The starting design is a 63-residue minibinder that lays two helices against the small subunit of 3-isopropylmalate dehydratase from Pollutimonas bauzanensis. All structures here are computed, and every verdict on binding is a prediction from the modeled interface, not a measurement.

Target sequence: MTRLGDSISGDTILPSRHSFLPGPEMAEQVLSELGAEVNRRVRQRPILCAGPAFGYGTGRESPARALAAAGVKALIGGPFARMFYRNAINNGILVVEAPDVYADVEEGSYLRILLADGRIEGLARNWRFAPIPDFVLDVLRAGGLIGYARQRPELLRQGGS

Starting design: MSWAEIYIEIFEELAREKAKGNKKVNRLLAFQKNQIEEYLKEYGDETDPEIVKRFRELLEILQ

A model of the two together, with the target as the first chain:
Amino acid sequence: MTRLGDSISGDTILPSRHSFLPGPEMAEQVLSELGAEVNRRVRQRPILCAGPAFGYGTGRESPARALAAAGVKALIGGPFARMFYRNAINNGILVVEAPDVYADVEEGSYLRILLADGRIEGLARNWRFAPIPDFVLDVLRAGGLIGYARQRPELLRQGGS
Amino acid sequence: MSWAEIYIEIFEELAREKAKGNKKVNRLLAFQKNQIEEYLKEYGDETDPEIVKRFRELLEILQ
Repeated sequence: MTRLGDSISGDTILPSRHSFLPGPEMAEQVLSELGAEVNRRVRQRPILCAGPAFGYGTGRESPARALAAAGVKALIGGPFARMFYRNAINNGILVVEAPDVYADVEEGSYLRILLADGRIEGLARNWRFAPIPDFVLDVLRAGGLIGYARQRPELLRQGGS
Repeated sequence: MSWAEIYIEIFEELAREKAKGNKKVNRLLAFQKNQIEEYLKEYGDETDPEIVKRFRELLEILQ
């Protein structure tokens, strides 16, 4: 996993000038404000750990979309900025508020998330987190809110799909 | 702004499901309604007035 710092703003995750890039190009820019090496690690690793206030200072959805475009599947740590938290879920990113995990891990640590058990496993330690609500899991399984709404014909009457 | 278009489309689909009596979307709609309310409160003045108008219309439907 990639270990980030505290108080990383939404504009640091993705500057507003990049908000309209296509996904592959957006992935090349995400977190590049922290250095090209950070961007490369984030694009290669599905789990990020971040400190308090990650995503603060903007209401834009695009910082979360950029992380999803880079292949990020889970964020661990927080507390996350409230609007960023919701934007991440809407982009299919699992968000686990676990400041104790963030405090204990080092850059490059191996982590495994066991959703059904509410556990995060490391090589030498395990942590617990609160169960994820079912409606959130449904959104995550669909790859985000758009997928959820369009891939649920039993919930949405979309032209025989 | 593409994210606003994404939200508007999604909320219209969820609102149609709620109107049909689908109770499974209620918690998801409440989650998304809170997102719009907080966005308008904190960033509405910086947002395209047409997008703000569309969000306010959606909030009226979701009451």

The binder's first helix rests on the target's Glu61, Leu145, Ile146, Leu155 and Leu156. Its second runs from the target's Phe135 past Asn90, Arg86 and Met83 to the loop holding Thr58 and Gly59. Each trial alters the working design, the best binder so far.

What happens with Ile10Val, Glu13Ala, Gln35Leu and Phe55Tyr? The binder's Ile10 touches the target's Leu145 and Ile146, Glu13 touches Leu156, Gln35 hydrogen-bonds to Asn87 and the Met83 backbone, and Phe55 has no lasting contact. The variant is predicted to bind more tightly and becomes the working design. Val10 meets Leu145 and Ala149, Ala13 meets Leu155, and Leu35 lies against Met83, Arg86 and Asn87. The binder's Phe31 also gains a backbone hydrogen bond to Arg86. Leucine may suit the greasy methionine, though no single replacement can take the credit.

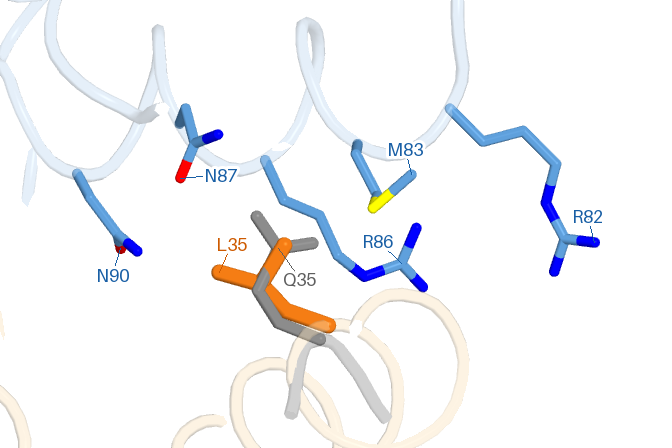
Gln35Leu near the target's Met83, Arg86 and Asn87, with the old side chain gray, the new one orange and target residues blue. Dashes in these pictures mark polar contacts in a single prediction; some don't hold up in repeat predictions, and the text doesn't count them.

How do Leu14Tyr, Glu17Ile, Leu28Val and Gln32Glu fare? Leu14 and Glu17 touch the target's Leu155, Leu28 nestles among Phe135, Val139, Leu145 and Tyr148, and Gln32 hydrogen-bonds to Asn90. Together they are predicted to impair binding severely. No reliable placement emerges, so the cause is uncertain, but valine may underfill the hydrophobic pocket.

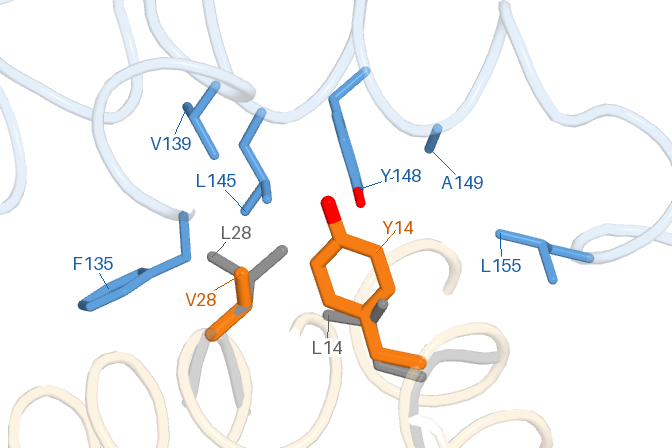
Leu28Val and Leu14Tyr with the target's Phe135, Val139, Leu145, Tyr148 and Leu155.

What about Phe31Asp with Tyr43Thr? Phe31 lies against the target's Arg86, Ile89 and Phe135, while Tyr43 covers Gly57 through Gly59 and Met83 and hydrogen-bonds to the Thr58 backbone. By the model, this variant is far less likely to bind. Its position is unresolved; removing both broad rings probably costs considerable buried surface.

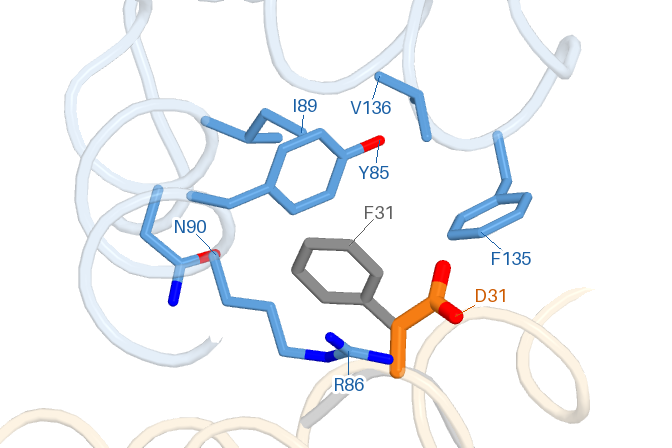
Phe31Asp, overlaid on the earlier pose, beside the target's Arg86, Ile89 and Phe135.

What does Gln32Arg do alone, at the residue that hydrogen-bonds to the target's Asn90? It is expected to reduce affinity sharply. The model finds no convincing complex, suggesting that a long, charged side chain cannot stand in for the neutral amide here.

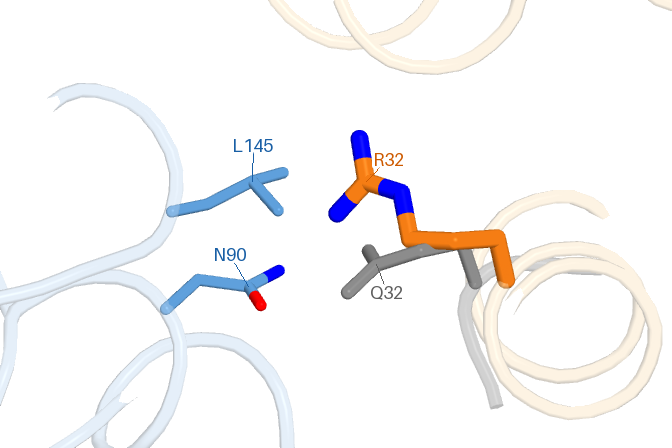
Gln32Arg, overlaid on the earlier pose, near the target's Asn90 and Leu145.

Where do Ala13Met, Phe31Tyr, Gln32Leu and Glu38Tyr lead? Ala13 touches the target's Leu155, Phe31 sits by Ile89 and Phe135, Gln32 bonds to Asn90, and Glu38 forms a salt bridge with Arg82. The combination is predicted to bind much more weakly. With no trustworthy structure, blame is hard to assign, although leucine cannot make glutamine's side-chain hydrogen bond.

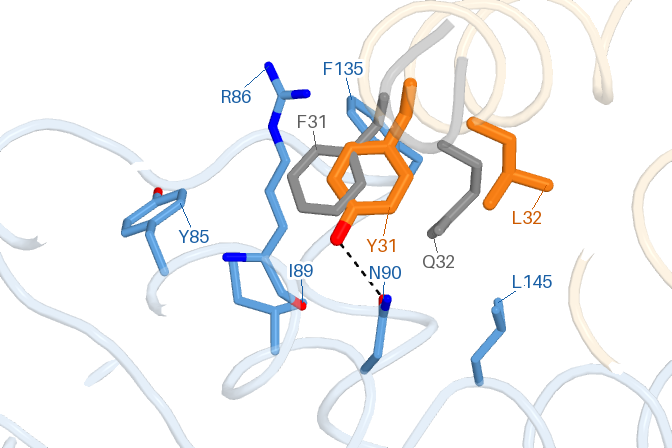
Phe31Tyr and Gln32Leu by the target's Ile89, Asn90, Phe135 and Leu145.

And if Phe31Tyr is paired with Leu28Met, both at residues touching the target's Phe135? The model again finds binding far less likely. It cannot settle on a pose. The added hydroxyl may be unwelcome among nonpolar neighbors, or flexible methionine may fit less well than leucine.

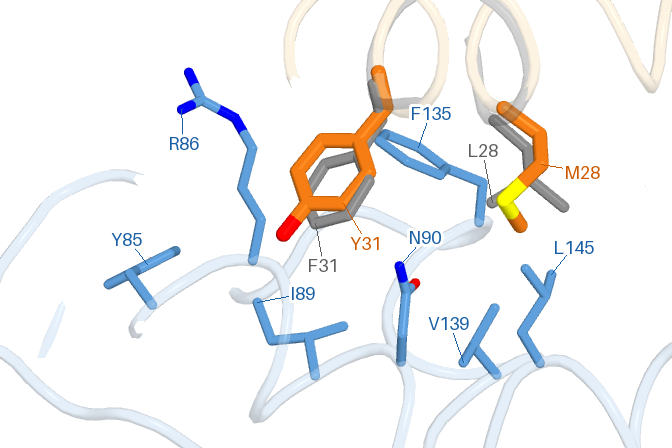
Phe31Tyr and Leu28Met among the target's Ile89, Phe135, Val139 and Leu145.

What comes of Tyr7Trp, where the tyrosine touches the target's Glu61, Asn90 and Ile146? Predicted binding is about the same, and the working design keeps tyrosine. Tryptophan retains only the Glu61 contact, so this position seems to allow some variation in its ring.

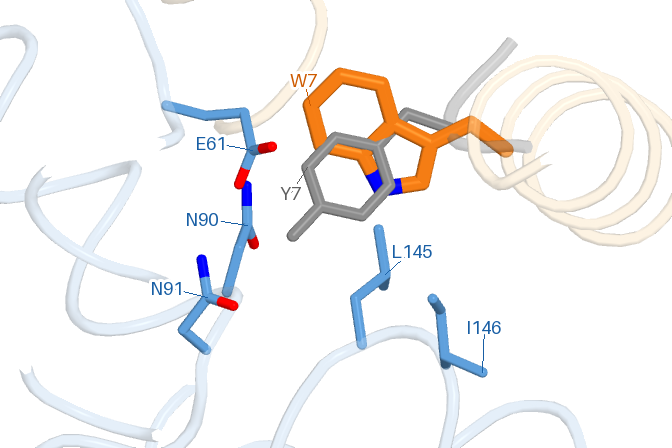
Tyr7Trp near the target's Glu61, Asn90 and Ile146.

What follows from Ile6Glu and Glu38Asp? Ile6 rests on the target's Ile146, and Glu38 touches Met83 while pairing with Arg82. The pair is predicted to improve binding, and both replacements enter the working design. Yet Glu6 only grazes Ile146, Asp38 keeps Met83 but loses the salt bridge, and the binder's Leu14 leaves Leu155. These contacts do not explain the gain.

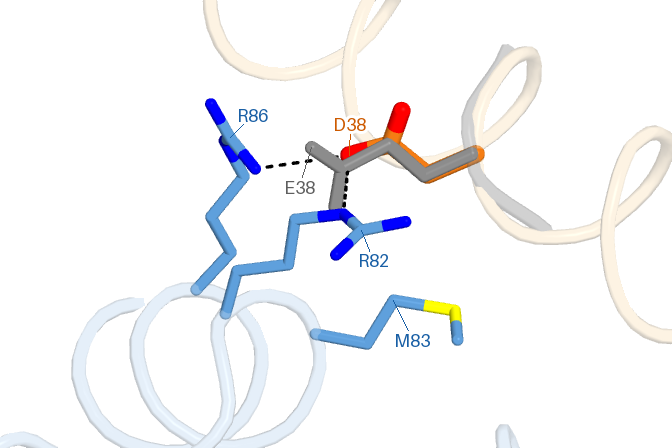
Glu38Asp beside the target's Arg82, Met83 and Arg86.

How does the design respond to Met1Leu and Tyr39Asn? Met1 brushes the target's Phe20, and Tyr39 lies over Gly59 and Met83. The variant is predicted to bind more weakly. Leu1 makes no lasting contact, Asn39 merely skims Glu61, and contacts shift elsewhere, with the binder's Leu28 losing Val139. A small amide probably cannot cover the surface that tyrosine does.

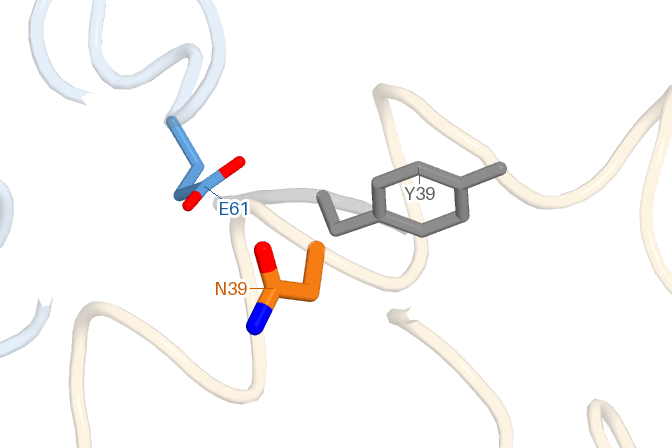
Tyr39Asn near the target's Glu61, with the old binder overlaid on the new pose.

What is the effect of Arg16Trp, Arg27Phe, Leu28Met and Leu35Phe? Arg16 hydrogen-bonds to the backbone of the target's Leu155, Arg27 touches Phe135, Leu28 fills its pocket, and Leu35 rests on Met83, Arg86 and Asn87. A steep fall in affinity is expected. No dependable pose remains; the new rings may crowd the interface, and Leu28Met is again a suspect.

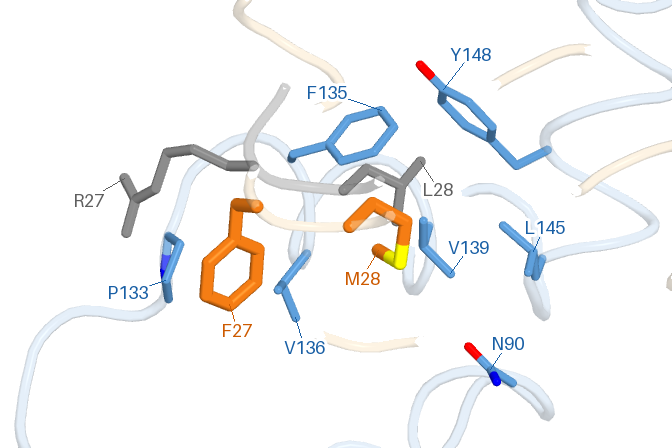
Leu28Met and Arg27Phe with the target's Phe135, Val139, Leu145 and Tyr148.

How about Ala13Ser, Glu17Ile, Leu35Val and Asp38Glu? Ala13 and Glu17 touch the target's Leu155, Leu35 reaches from Met83 to Asn87, and Asp38 touches Met83. This set is predicted to impair binding. Ser13 adds a hydrogen bond to the Leu155 backbone and Ile17 reaches Gln158, but Val35 loses Asn87, Glu38 recovers no salt bridge, and the binder's Tyr39 leaves Gly59 and Met83. Looser packing along the second helix may outweigh the additions.

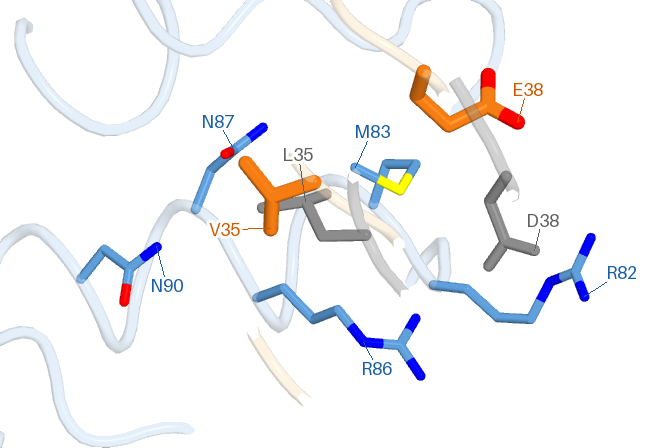
Leu35Val and Asp38Glu near the target's Arg82, Met83, Arg86 and Asn87.

What do Glu12Gly and Gln32His bring? Glu12 has no stable partner on the target, whereas Gln32 bonds to Asn90 and now also touches Leu145. Much weaker binding is predicted. The binder cannot be placed with confidence. Histidine may lack glutamine's reach and geometry, and glycine may also destabilize the first helix.

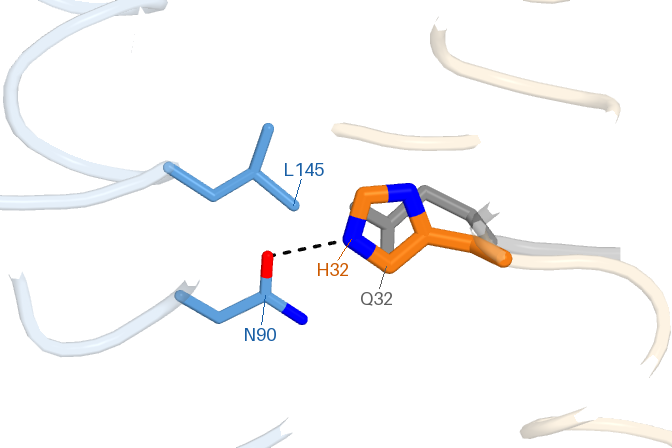
Gln32His by the target's Asn90 and Leu145.

What happens when Arg27Gly removes a side chain resting on the target's Phe135? Expected affinity is essentially unchanged, and the working design stays as it is. Gly27 hardly reaches Phe135, which suggests that the arginine's contact contributes little.

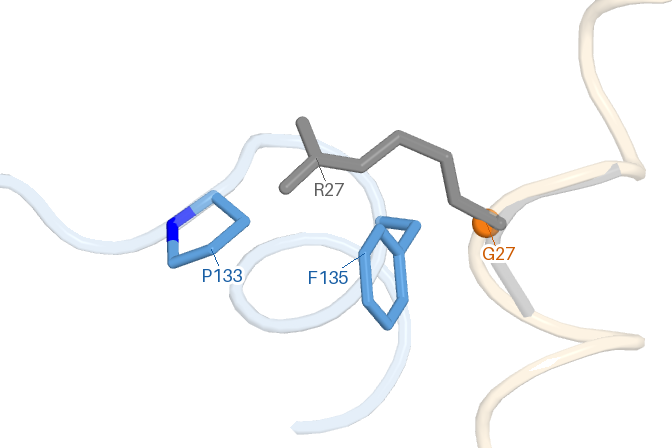
Arg27Gly near the target's Pro133 and Phe135.

How do Phe11His, Phe31Val, Asn34Asp and Glu42Arg turn out? Phe11 and Asn34 lightly brush the target's Leu145 and Arg86, respectively, Phe31 lies on Arg86, Ile89 and Phe135, and Glu42 touches Met83. The model rates this variant far less likely to bind. It yields no credible arrangement. Losing the ring at 31 is a plausible cause, though histidine could also disturb the binder's own packing.

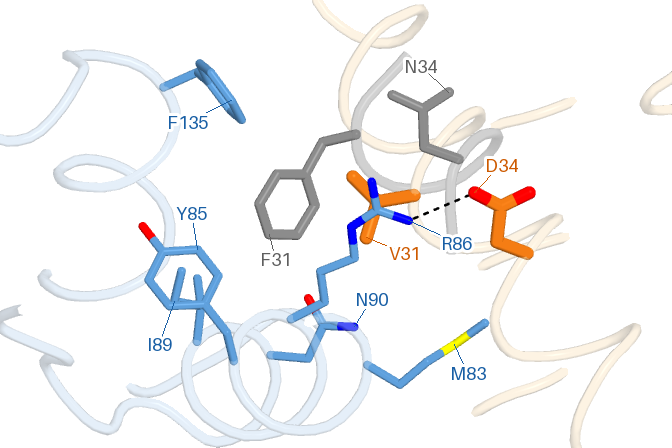
Phe31Val and Asn34Asp among the target's Arg86, Ile89 and Phe135.

What results from Met1Pro, Leu14Phe, Leu28Ile and Asp45Glu? Met1 grazes the target's Phe20, Leu14 and Asp45 have no persistent contact, and Leu28 occupies its pocket. They are expected to reduce affinity. Pro1 settles on Phe20 and Phe14 spreads over Leu145, Tyr148, Ala149 and Leu155, while Ile28 loses Leu145. The pocket may prefer leucine's shape, and added contacts evidently need not mean a better fit.

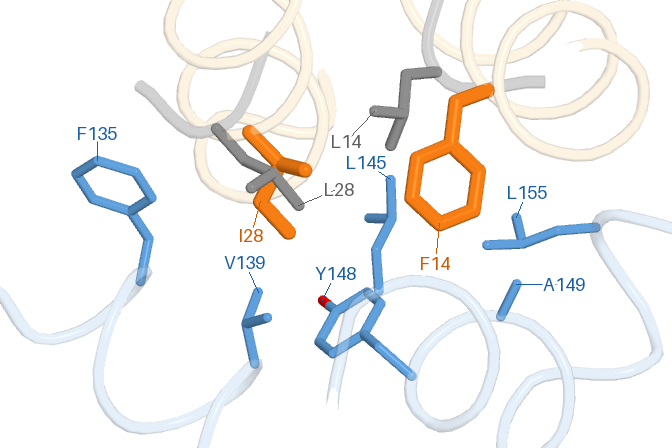
Leu28Ile and Leu14Phe with the target's Phe135, Leu145, Tyr148, Ala149 and Leu155.

What of Leu28Phe with Tyr39Phe, given that Leu28 sits between the target's Phe135 and Tyr148 and Tyr39 covers Gly59 and Met83? The pair is predicted to impair binding greatly. No firm pose is found. A ring may be too bulky for the pocket, though the missing hydroxyl at 39 could matter too.

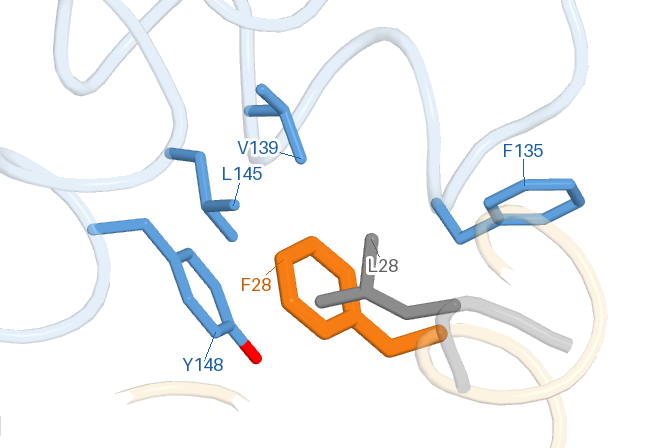
Leu28Phe amid the target's Phe135, Val139, Leu145 and Tyr148.

What does Trp3Tyr do, where the tryptophan leans on the target's Glu61? It is predicted to bind much more tightly and is carried into the working design. Tyr3 keeps Glu61 and also reaches Ile146, which the binder's Tyr7 gives up. The smaller ring may seat the start of the first helix more snugly, although so modest a shift only partly explains the large gain.

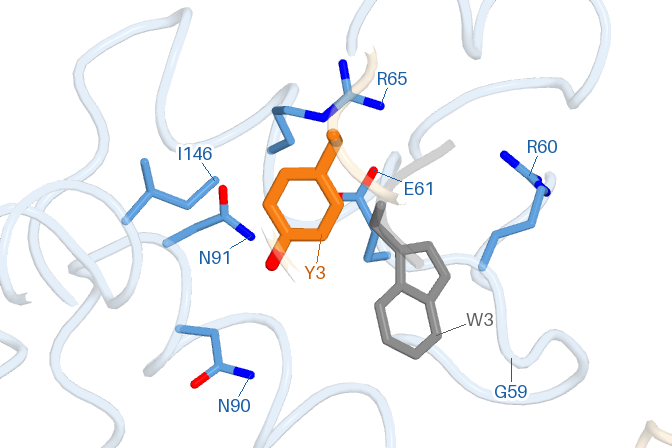
Trp3Tyr near the target's Glu61 and Ile146.

The best design overall carries Trp3Tyr, Ile6Glu, Ile10Val, Glu13Ala, Gln35Leu, Glu38Asp and Phe55Tyr, and is predicted to bind far more tightly than the start. In its confidently modeled interface, Glu6 also forms a salt bridge with the target's Arg150.

Final design: MSYAEEYIEVFEALAREKAKGNKKVNRLLAFQKNLIEDYLKEYGDETDPEIVKRYRELLEILQ

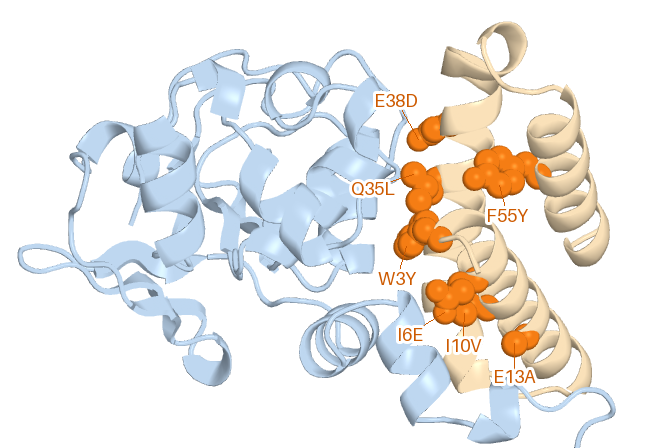
The whole final complex, with the target pale blue, the binder pale orange and side chains that differ from the start as orange spheres.

Against this target, the predictions favor a closely fitted second helix: Leu28 in the pocket of the target's Phe135, Val139, Leu145 and Tyr148, Phe31 against Ile89 and Phe135, and the neutral amide of Gln32 bonded to Asn90. Every variant altering one of these binder positions fares worse, though only Gln32Arg is tested alone. Farther along, with support only from combined replacements, they favor leucine at 35 and tyrosines at 39 and 43 around the target's Met83 and the nearby loop.

On the first helix, the clearest preference is tyrosine over tryptophan at 3, beside the target's Glu61 and Ile146. Small nonpolar residues at 10 and 13 and glutamate at 6 also accompany predicted gains. Positions 7 and 27 tolerate the changes tried, and the salt bridge to Arg82 appears dispensable. The predictions argue against reshaping the side chain at 28, shrinking the ring at 31 or making it polar, and putting a charge at 32.